User: The target is Lsr2-like DNA bridging protein.

Target sequence: MADKLWEVSGTFVRNGAKREFNNVYSGKNADAAKSAAMKDYNTHVRAGYEKKVSYGKLSITKVEEWTKERARAFAKSKGF

Starting binder: MITIKEFMDKYPDEVQKLMFIISNVENALDHWKETGEPFFLERNLGGMKAKVSYDKKTGKFNIKVKANLSEEEKELAKKVILEAIEKFLKQ

Structure prediction before any mutation:
């Protein structure tokens, strides 16, 4: 199967405040996209933001395909 | 030279990837505003690669796009990314 694009949504804590996580990853299925998101997030936790920025655990709440239709809707919401 | 609207209608696959990049840029800008850490984002989505960075010396964003598009169309893609950055920063 060719890779698809996936929006991974969730929440985390940064510098004591709850933040929304919304990033898009390529992957053959939703589980691959979730793993890519966790890996990406954990890079920030591990790599050095610990000296300047405090990160809590990422809680993933949704993984949805980033379709062409959703991308166009996103573009319209940004004024494009 | 086509308009941004015409580009959006003509190249749905590239728009899909470009909006992906813009979503990630906005999240990185939010992080950058909070932390002041150096801003750099690179994304490679098979057929579109973008690098976005902020140069503290010039106070400008540097945007590079590699895609299967004409040079004029690549400049439009860069313009879309820059406009998204500017809108985000003005809100």
């Amino acid at each position: 199967m060719a890779d698809k694009l996936w929006e991974v949504s969730g929440t985390f804590v940064r510098n004591g405040a709850k933040r929304e996580f919304n990033n898009v990853y390529s992957g053959k299925n939703a589980d691959a996209a979730k793993s890519a998101a966790m890996k990406d997030y954990n890079t920030h936790v591990r790599a050095g933001y610990e000296k300047k920025v405090s990160y809590g655990k990422l809680s993933i709440t949704k993984v949805e395909e980033w379709t062409k239709e959703r991308a166009r809707a996103f573009a319209k919401s940004k004024g494009f | 030279m086509i308009t941004i609207k015409e580009f959006m209608d003509k190249y749905p696959d590239e728009v899909q990837k470009l909006m992906f990049i813009i979503s990630n840029v906005e999240n990185a800008l939010d992080h950058w505003k909070e932390t002041g850490e150096p801003f750099f984002l690179e994304r490679n989505l098979g057929g579109m690669k973008a690098k976005v960075s902020y140069d503290k010396k010039t106070g400008k964003f540097n945007i590079k796009v590699k895609a299967n598009l004409s040079e004029e169309e690549k400049e439009l893609a860069k313009k879309v990314i820059l406009e998204a950055i500017e809108k985000f920063l003005k809100q």

All structures and effects discussed here come from computational predictions, not measurements.

In the first step, is the effect of the binder replacements p.Gln16Asp, p.Asn24Ile and p.Asn27Thr on affinity positive, negative, or null?

Model: Strongly negative, by prediction. Binder Gln16 sits against target Leu5, Thr67, Lys68 and Ala71 and hydrogen-bonds with Trp66, while binder Asn27 bonds to target Asn22 and Asn23. The variant cannot be placed reliably, so no single replacement takes the blame. The start remains the incumbent, the best design so far.

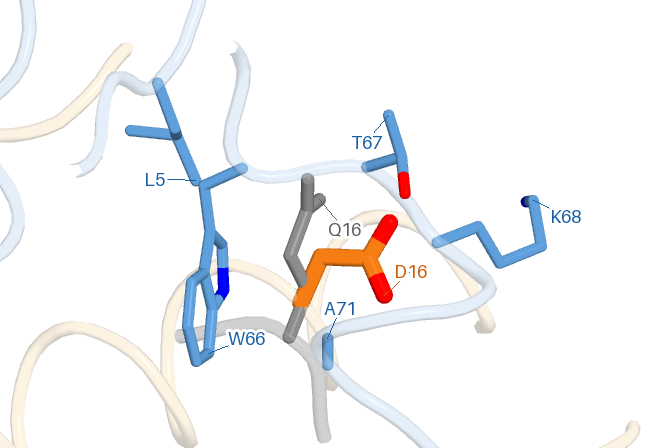
Binder p.Gln16Asp near target Leu5, Trp66 and Lys68, with the old side chain gray, the new orange and target residues blue. Each close-up shows one of several predicted models, with close polar atoms joined by dashes; some don't hold up in repeat predictions, and the text doesn't count them.

User: Where does p.Asp13Asn land relative to the incumbent?

Model: On par in the predictions, so it is not kept. A hydrogen bond replaces the salt bridge to target Lys68, suggesting that a neutral polar partner suffices.

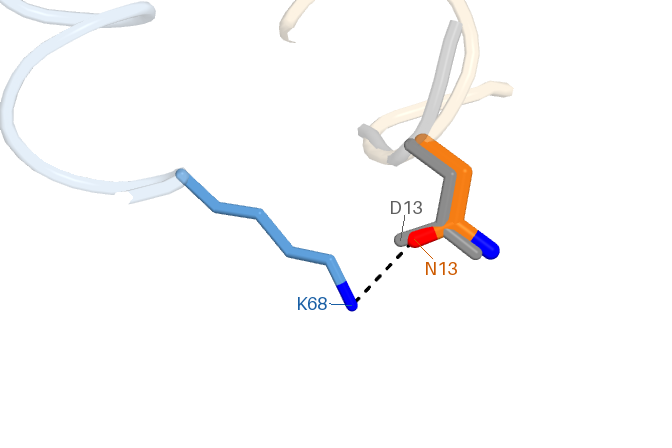
Binder p.Asp13Asn beside target Lys68.

User: True or false: with p.Gln16Arg and p.Met19Val, the binder no longer binds as well as the incumbent.

Model: True; predicted binding is far weaker, with no dependable pose. Binder Met19 normally rests on target Ala71, Phe74 and Ala75. Losing binder Gln16 and its hydrogen bonds is again a suspect, though not isolated.

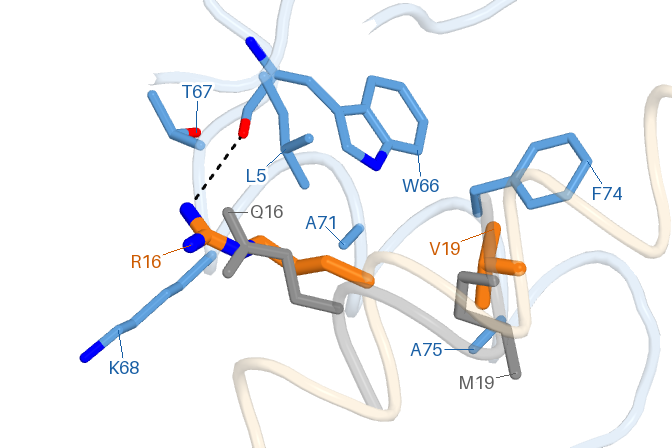
Binder p.Gln16Arg and p.Met19Val near target Trp66, Ala71 and Phe74.

User: Would p.Asp13Leu with p.Glu34Ser likely compromise the binder's hold?

Model: Yes, the modelled hold weakens. Binder Asp13 pairs with target Lys68, and binder Glu34 with target Arg14 and Arg19. Neither newcomer keeps a stable contact, so losing salt bridges at both ends of the second helix probably hurts.

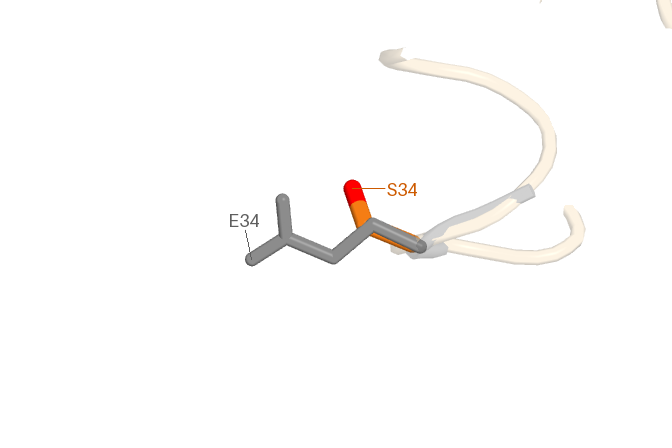
Binder p.Glu34Ser, with the old binder overlaid on the new pose and no target residue near enough to draw.

User: Is the effect of p.Ser23Val with p.Asp30Tyr positive, negative, or null?

Model: Positive for predicted affinity, making this the incumbent. Binder Val23 adds target Trp66 to serine's contact with Phe74, plausibly because a nonpolar side chain suits these rings. Binder Tyr30 finds no lasting partner, although its contribution cannot be excluded.

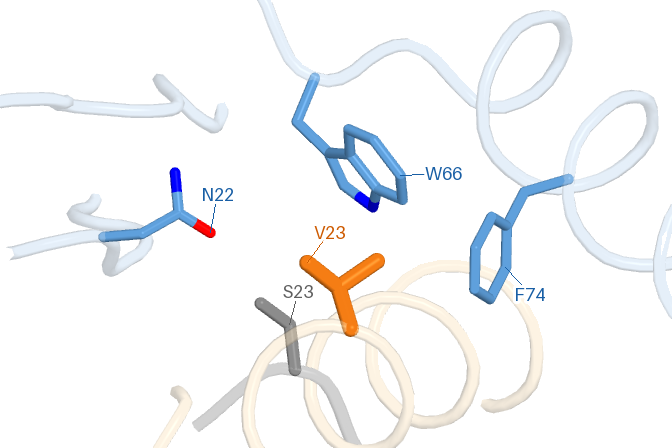
Binder p.Ser23Val among target Asn22, Trp66 and Phe74.

User: Where does p.Ile4Ser land?

Model: Level with the incumbent, as computed, and it is set aside. Ile4, in the binder's first helix, only grazes target Phe80, so serine has little to lose.

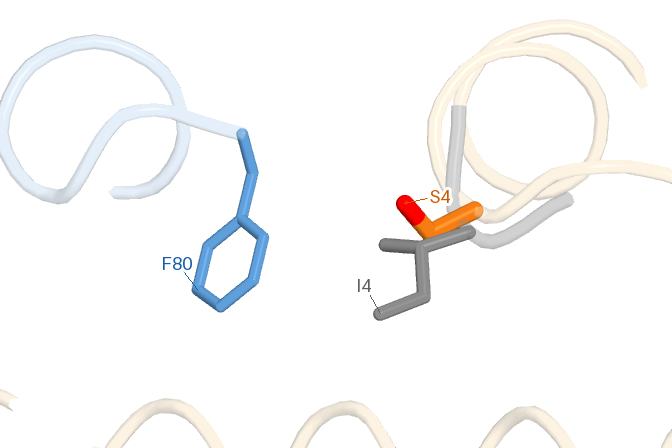
Binder p.Ile4Ser near target Phe80.

User: True or false: with p.Phe20Arg, the binder binds less well.

Model: False; it is predicted to bind about as well, and the incumbent stays. Arginine preserves phenylalanine's packing against target Asn23, Val24 and Trp66, adding a salt bridge to Glu7 and hydrogen bonds to Asn22. Binder Glu37 loses its bridge to target Arg14, perhaps offsetting the gains.

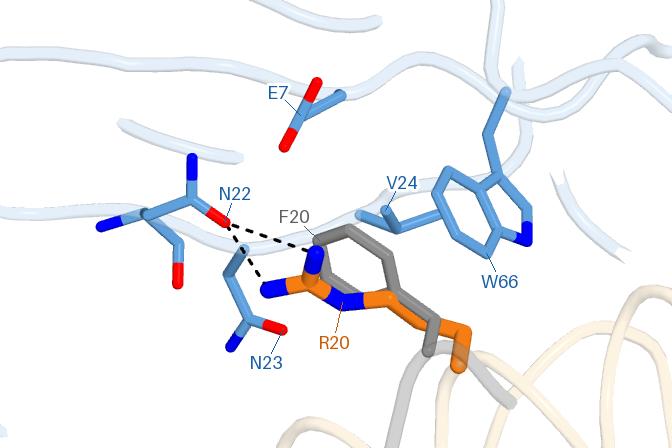
Binder p.Phe20Arg near target Glu7, Asn22 and Trp66.

User: Would p.Phe20Asn with p.Asn24Gln compromise the hold?

Model: Yes, a looser hold is expected. Of phenylalanine's broad patch, binder Asn20 retains only target Val24. Binder Gln24 hydrogen-bonds to that residue's backbone, apparently without compensating.

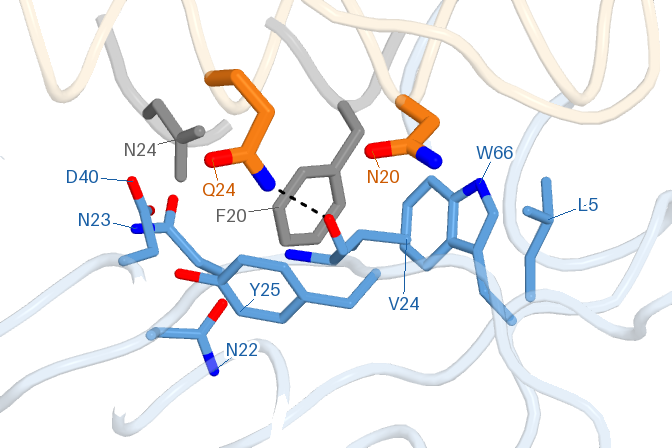
Binder p.Phe20Asn and p.Asn24Gln near target Asn22, Asn23 and Val24.

User: Is the effect of p.Leu45Ile positive, negative, or null?

Model: Positive in the predictions, and it is carried forward. Both side chains reach target Val24 from the binder's first strand, so the contacts do not explain the gain. Isoleucine's preference for strands may help.

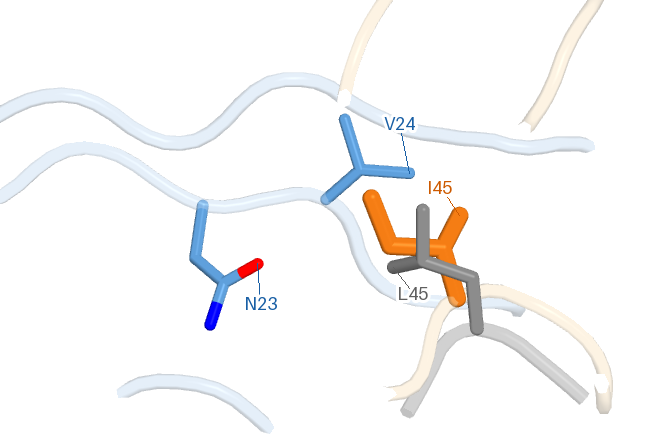
Binder p.Leu45Ile beside target Asn23 and Val24.

User: Where does p.Val15Arg with p.Phe20Trp land?

Model: Far below the incumbent in predicted binding. Binder Val15 hardly reaches the target, whereas Arg15 brings positive charge close to target Arg72. Binder Trp20 meets target Leu5 and Val24 but gives up Glu7, Asn22, Asn23 and Trp66. Repulsion, bulk or both could be responsible.

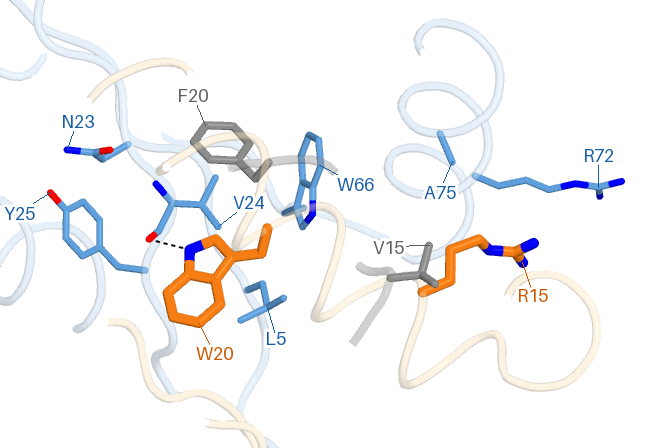
Binder p.Phe20Trp and p.Val15Arg near target Leu5, Val24 and Arg72.

User: True or false: with p.Phe20Gly, p.Asn27Phe and p.Val80Met, the binder binds less well.

Model: False; predicted binding is far stronger, and all three enter the incumbent. Where binder Asn27 only brushes target Asn22, Phe27 nestles against target Phe12, Phe21, Asn23 and Val45, a largely hydrophobic patch. Binder Gly20 surrenders most packing but may let the helix settle, and binder Met80 keeps valine's contact with target Phe80. The credit cannot be divided from this step.

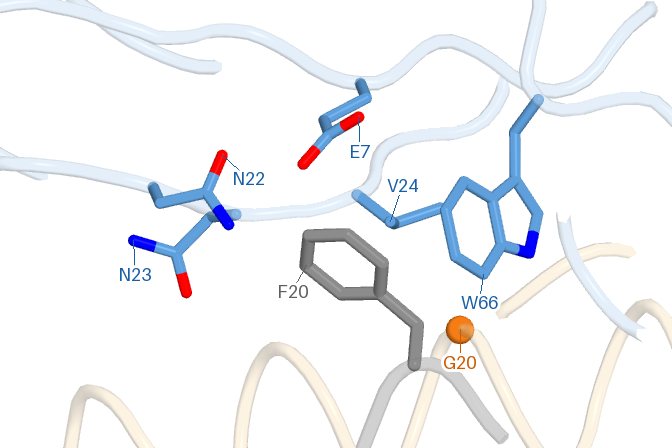
Binder p.Phe20Gly near target Glu7, Val24 and Trp66.

User: Would p.Ile4Met compromise the hold?

Model: Unlikely; the modelled hold is about the same, so isoleucine stays. Either hydrophobic side chain lies against target Phe80.

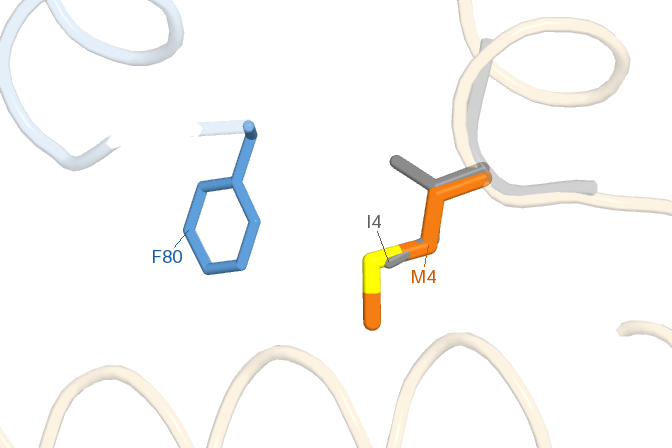
Binder p.Ile4Met beside target Phe80.

User: Is the effect of p.Tyr30Asp with p.Thr35Ser positive, negative, or null?

Model: Essentially null by prediction, and neither is kept. Binder Tyr30 now leans on target Arg19, a contact aspartate lacks, while binder position 35 skims target Arg14 either way. Tyrosine seems dispensable, which points toward binder Val23 for their earlier joint gain.

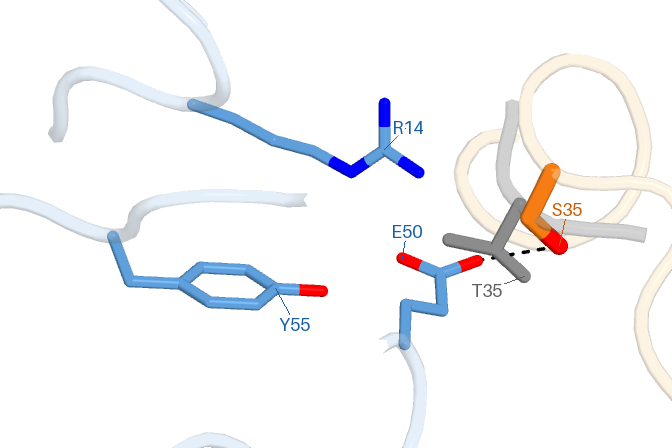
Binder p.Thr35Ser near target Arg14, Glu50 and Tyr55.

User: Where does p.Val23Ile land?

Model: Below the incumbent, as computed. Both residues touch target Asn22, Asn23, Val24, Trp66 and Phe74, so these contacts leave the drop unexplained. The extra carbon may crowd a snug site; neighbouring binder Asn24 loses its packing against target Val24.

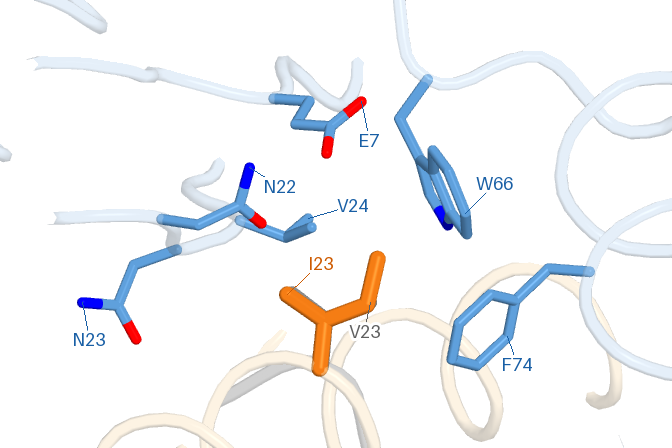
Binder p.Val23Ile among target Val24, Trp66 and Phe74.

User: True or false: with p.Met19Val and p.Glu83Phe, the binder binds less well.

Model: False; expected binding is similar, and the incumbent stands. Binder Val19 retains target Ala71, Phe74 and Ala75, trading Phe80 for Trp66, while binder position 83 contacts target Phe80 as before. This tolerance adds suspicion that p.Gln16Arg drives the loss in its pairing with p.Met19Val.

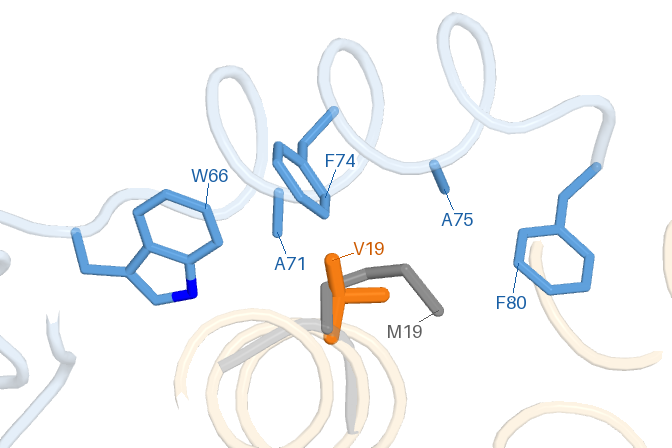
Binder p.Met19Val near target Trp66, Ala71, Phe74 and Ala75.

User: Would p.Tyr30Leu with p.Arg43Gly compromise the hold?

Model: Unlikely; the predicted hold scarcely changes, and neither is adopted. The binder loses tyrosine's contact with target Arg19 and arginine's salt bridge to target Asp40, so both appear peripheral.

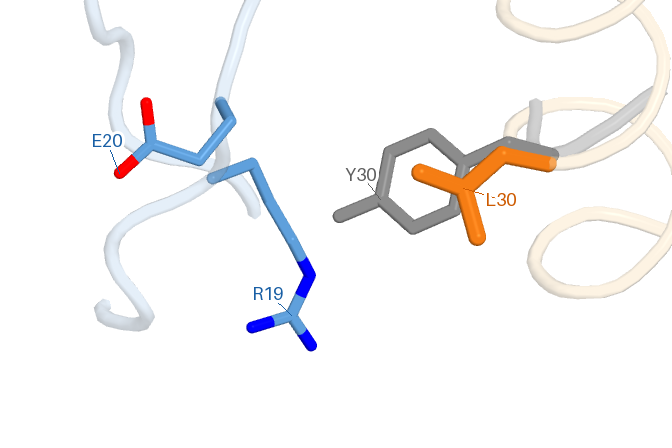
Binder p.Tyr30Leu near target Arg19 and Glu20.

User: Is the effect of p.Tyr30Gln with p.Arg43Tyr positive, negative, or null?

Model: Null for computed affinity, leaving the incumbent in place. Binder Gln30 lets go of target Arg19, and binder Tyr43 meets target Asp40 through packing and a hydrogen bond. The charge pair again looks optional.

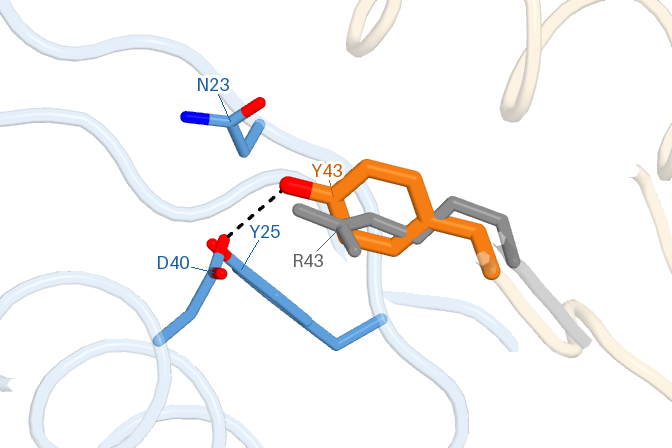
Binder p.Arg43Tyr near target Asn23, Tyr25 and Asp40.

User: Where does p.Gly20Gln land?

Model: Far below the incumbent in the predictions. Glutamine presses on target Val24 and Trp66, which glycine only skims, while binder Val23, Asn24 and Phe27 lose packing against target Asn22, Val24 and Phe12, respectively. A side chain here may displace the helix. Since phenylalanine and arginine are accommodated earlier, the need for space seems specific to this background.

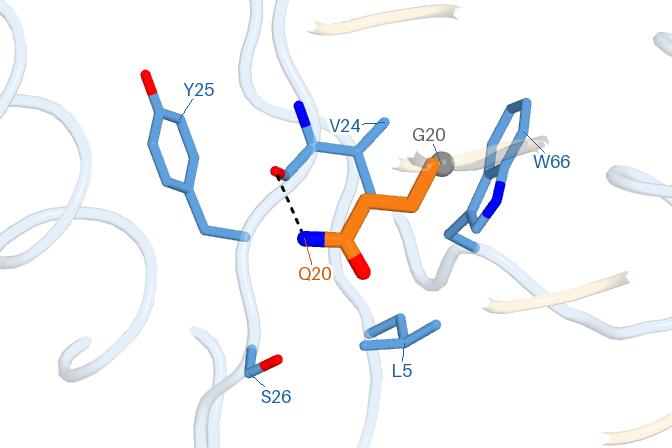
Binder p.Gly20Gln near target Leu5, Val24 and Trp66.

User: Which design is best overall?

Model: The one carrying p.Phe20Gly, p.Ser23Val, p.Asn27Phe, p.Asp30Tyr, p.Leu45Ile and p.Val80Met, predicted to bind far better than the start.

Its sequence: MITIKEFMDKYPDEVQKLMGIIVNVEFALYHWKETGEPFFLERNIGGMKAKVSYDKKTGKFNIKVKANLSEEEKELAKKMILEAIEKFLKQ

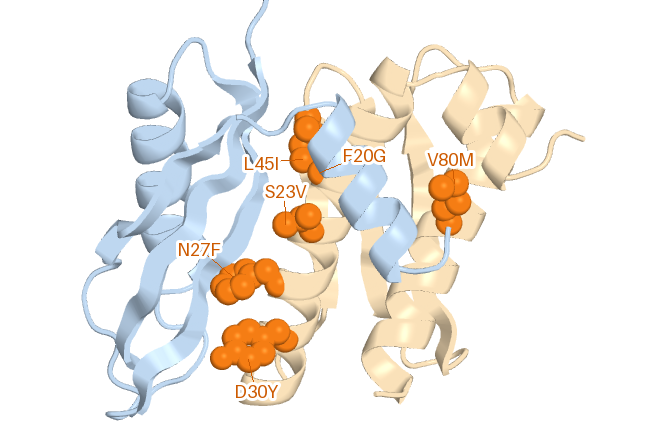
The final complex, with the target pale blue, the binder pale orange and side chains differing from the start as orange spheres.

User: What does this target want from a binder?

Model: The predictions favor a closely fitted second helix: Val23 against target Trp66 and Phe74, Phe27 against target Phe12 and Phe21, and Gly20 leaving room in that arrangement. They also favor binder Ile45 against target Val24, and appear to favor keeping binder Gln16 bonded to target Trp66 and binder Glu34 paired with target Arg14 and Arg19.

Nonpolar binder residues 19 and 80 cover the region around target Phe74 and Phe80, while binder positions 4, 30, 35, 43 and 83 tolerate the replacements tried. Avoid enlarging binder Val23 or, alongside Phe27, Gly20. Combined replacements also caution against charging binder position 16, stripping the salt bridges from both ends of the second helix, or placing positive charge beside target Arg72.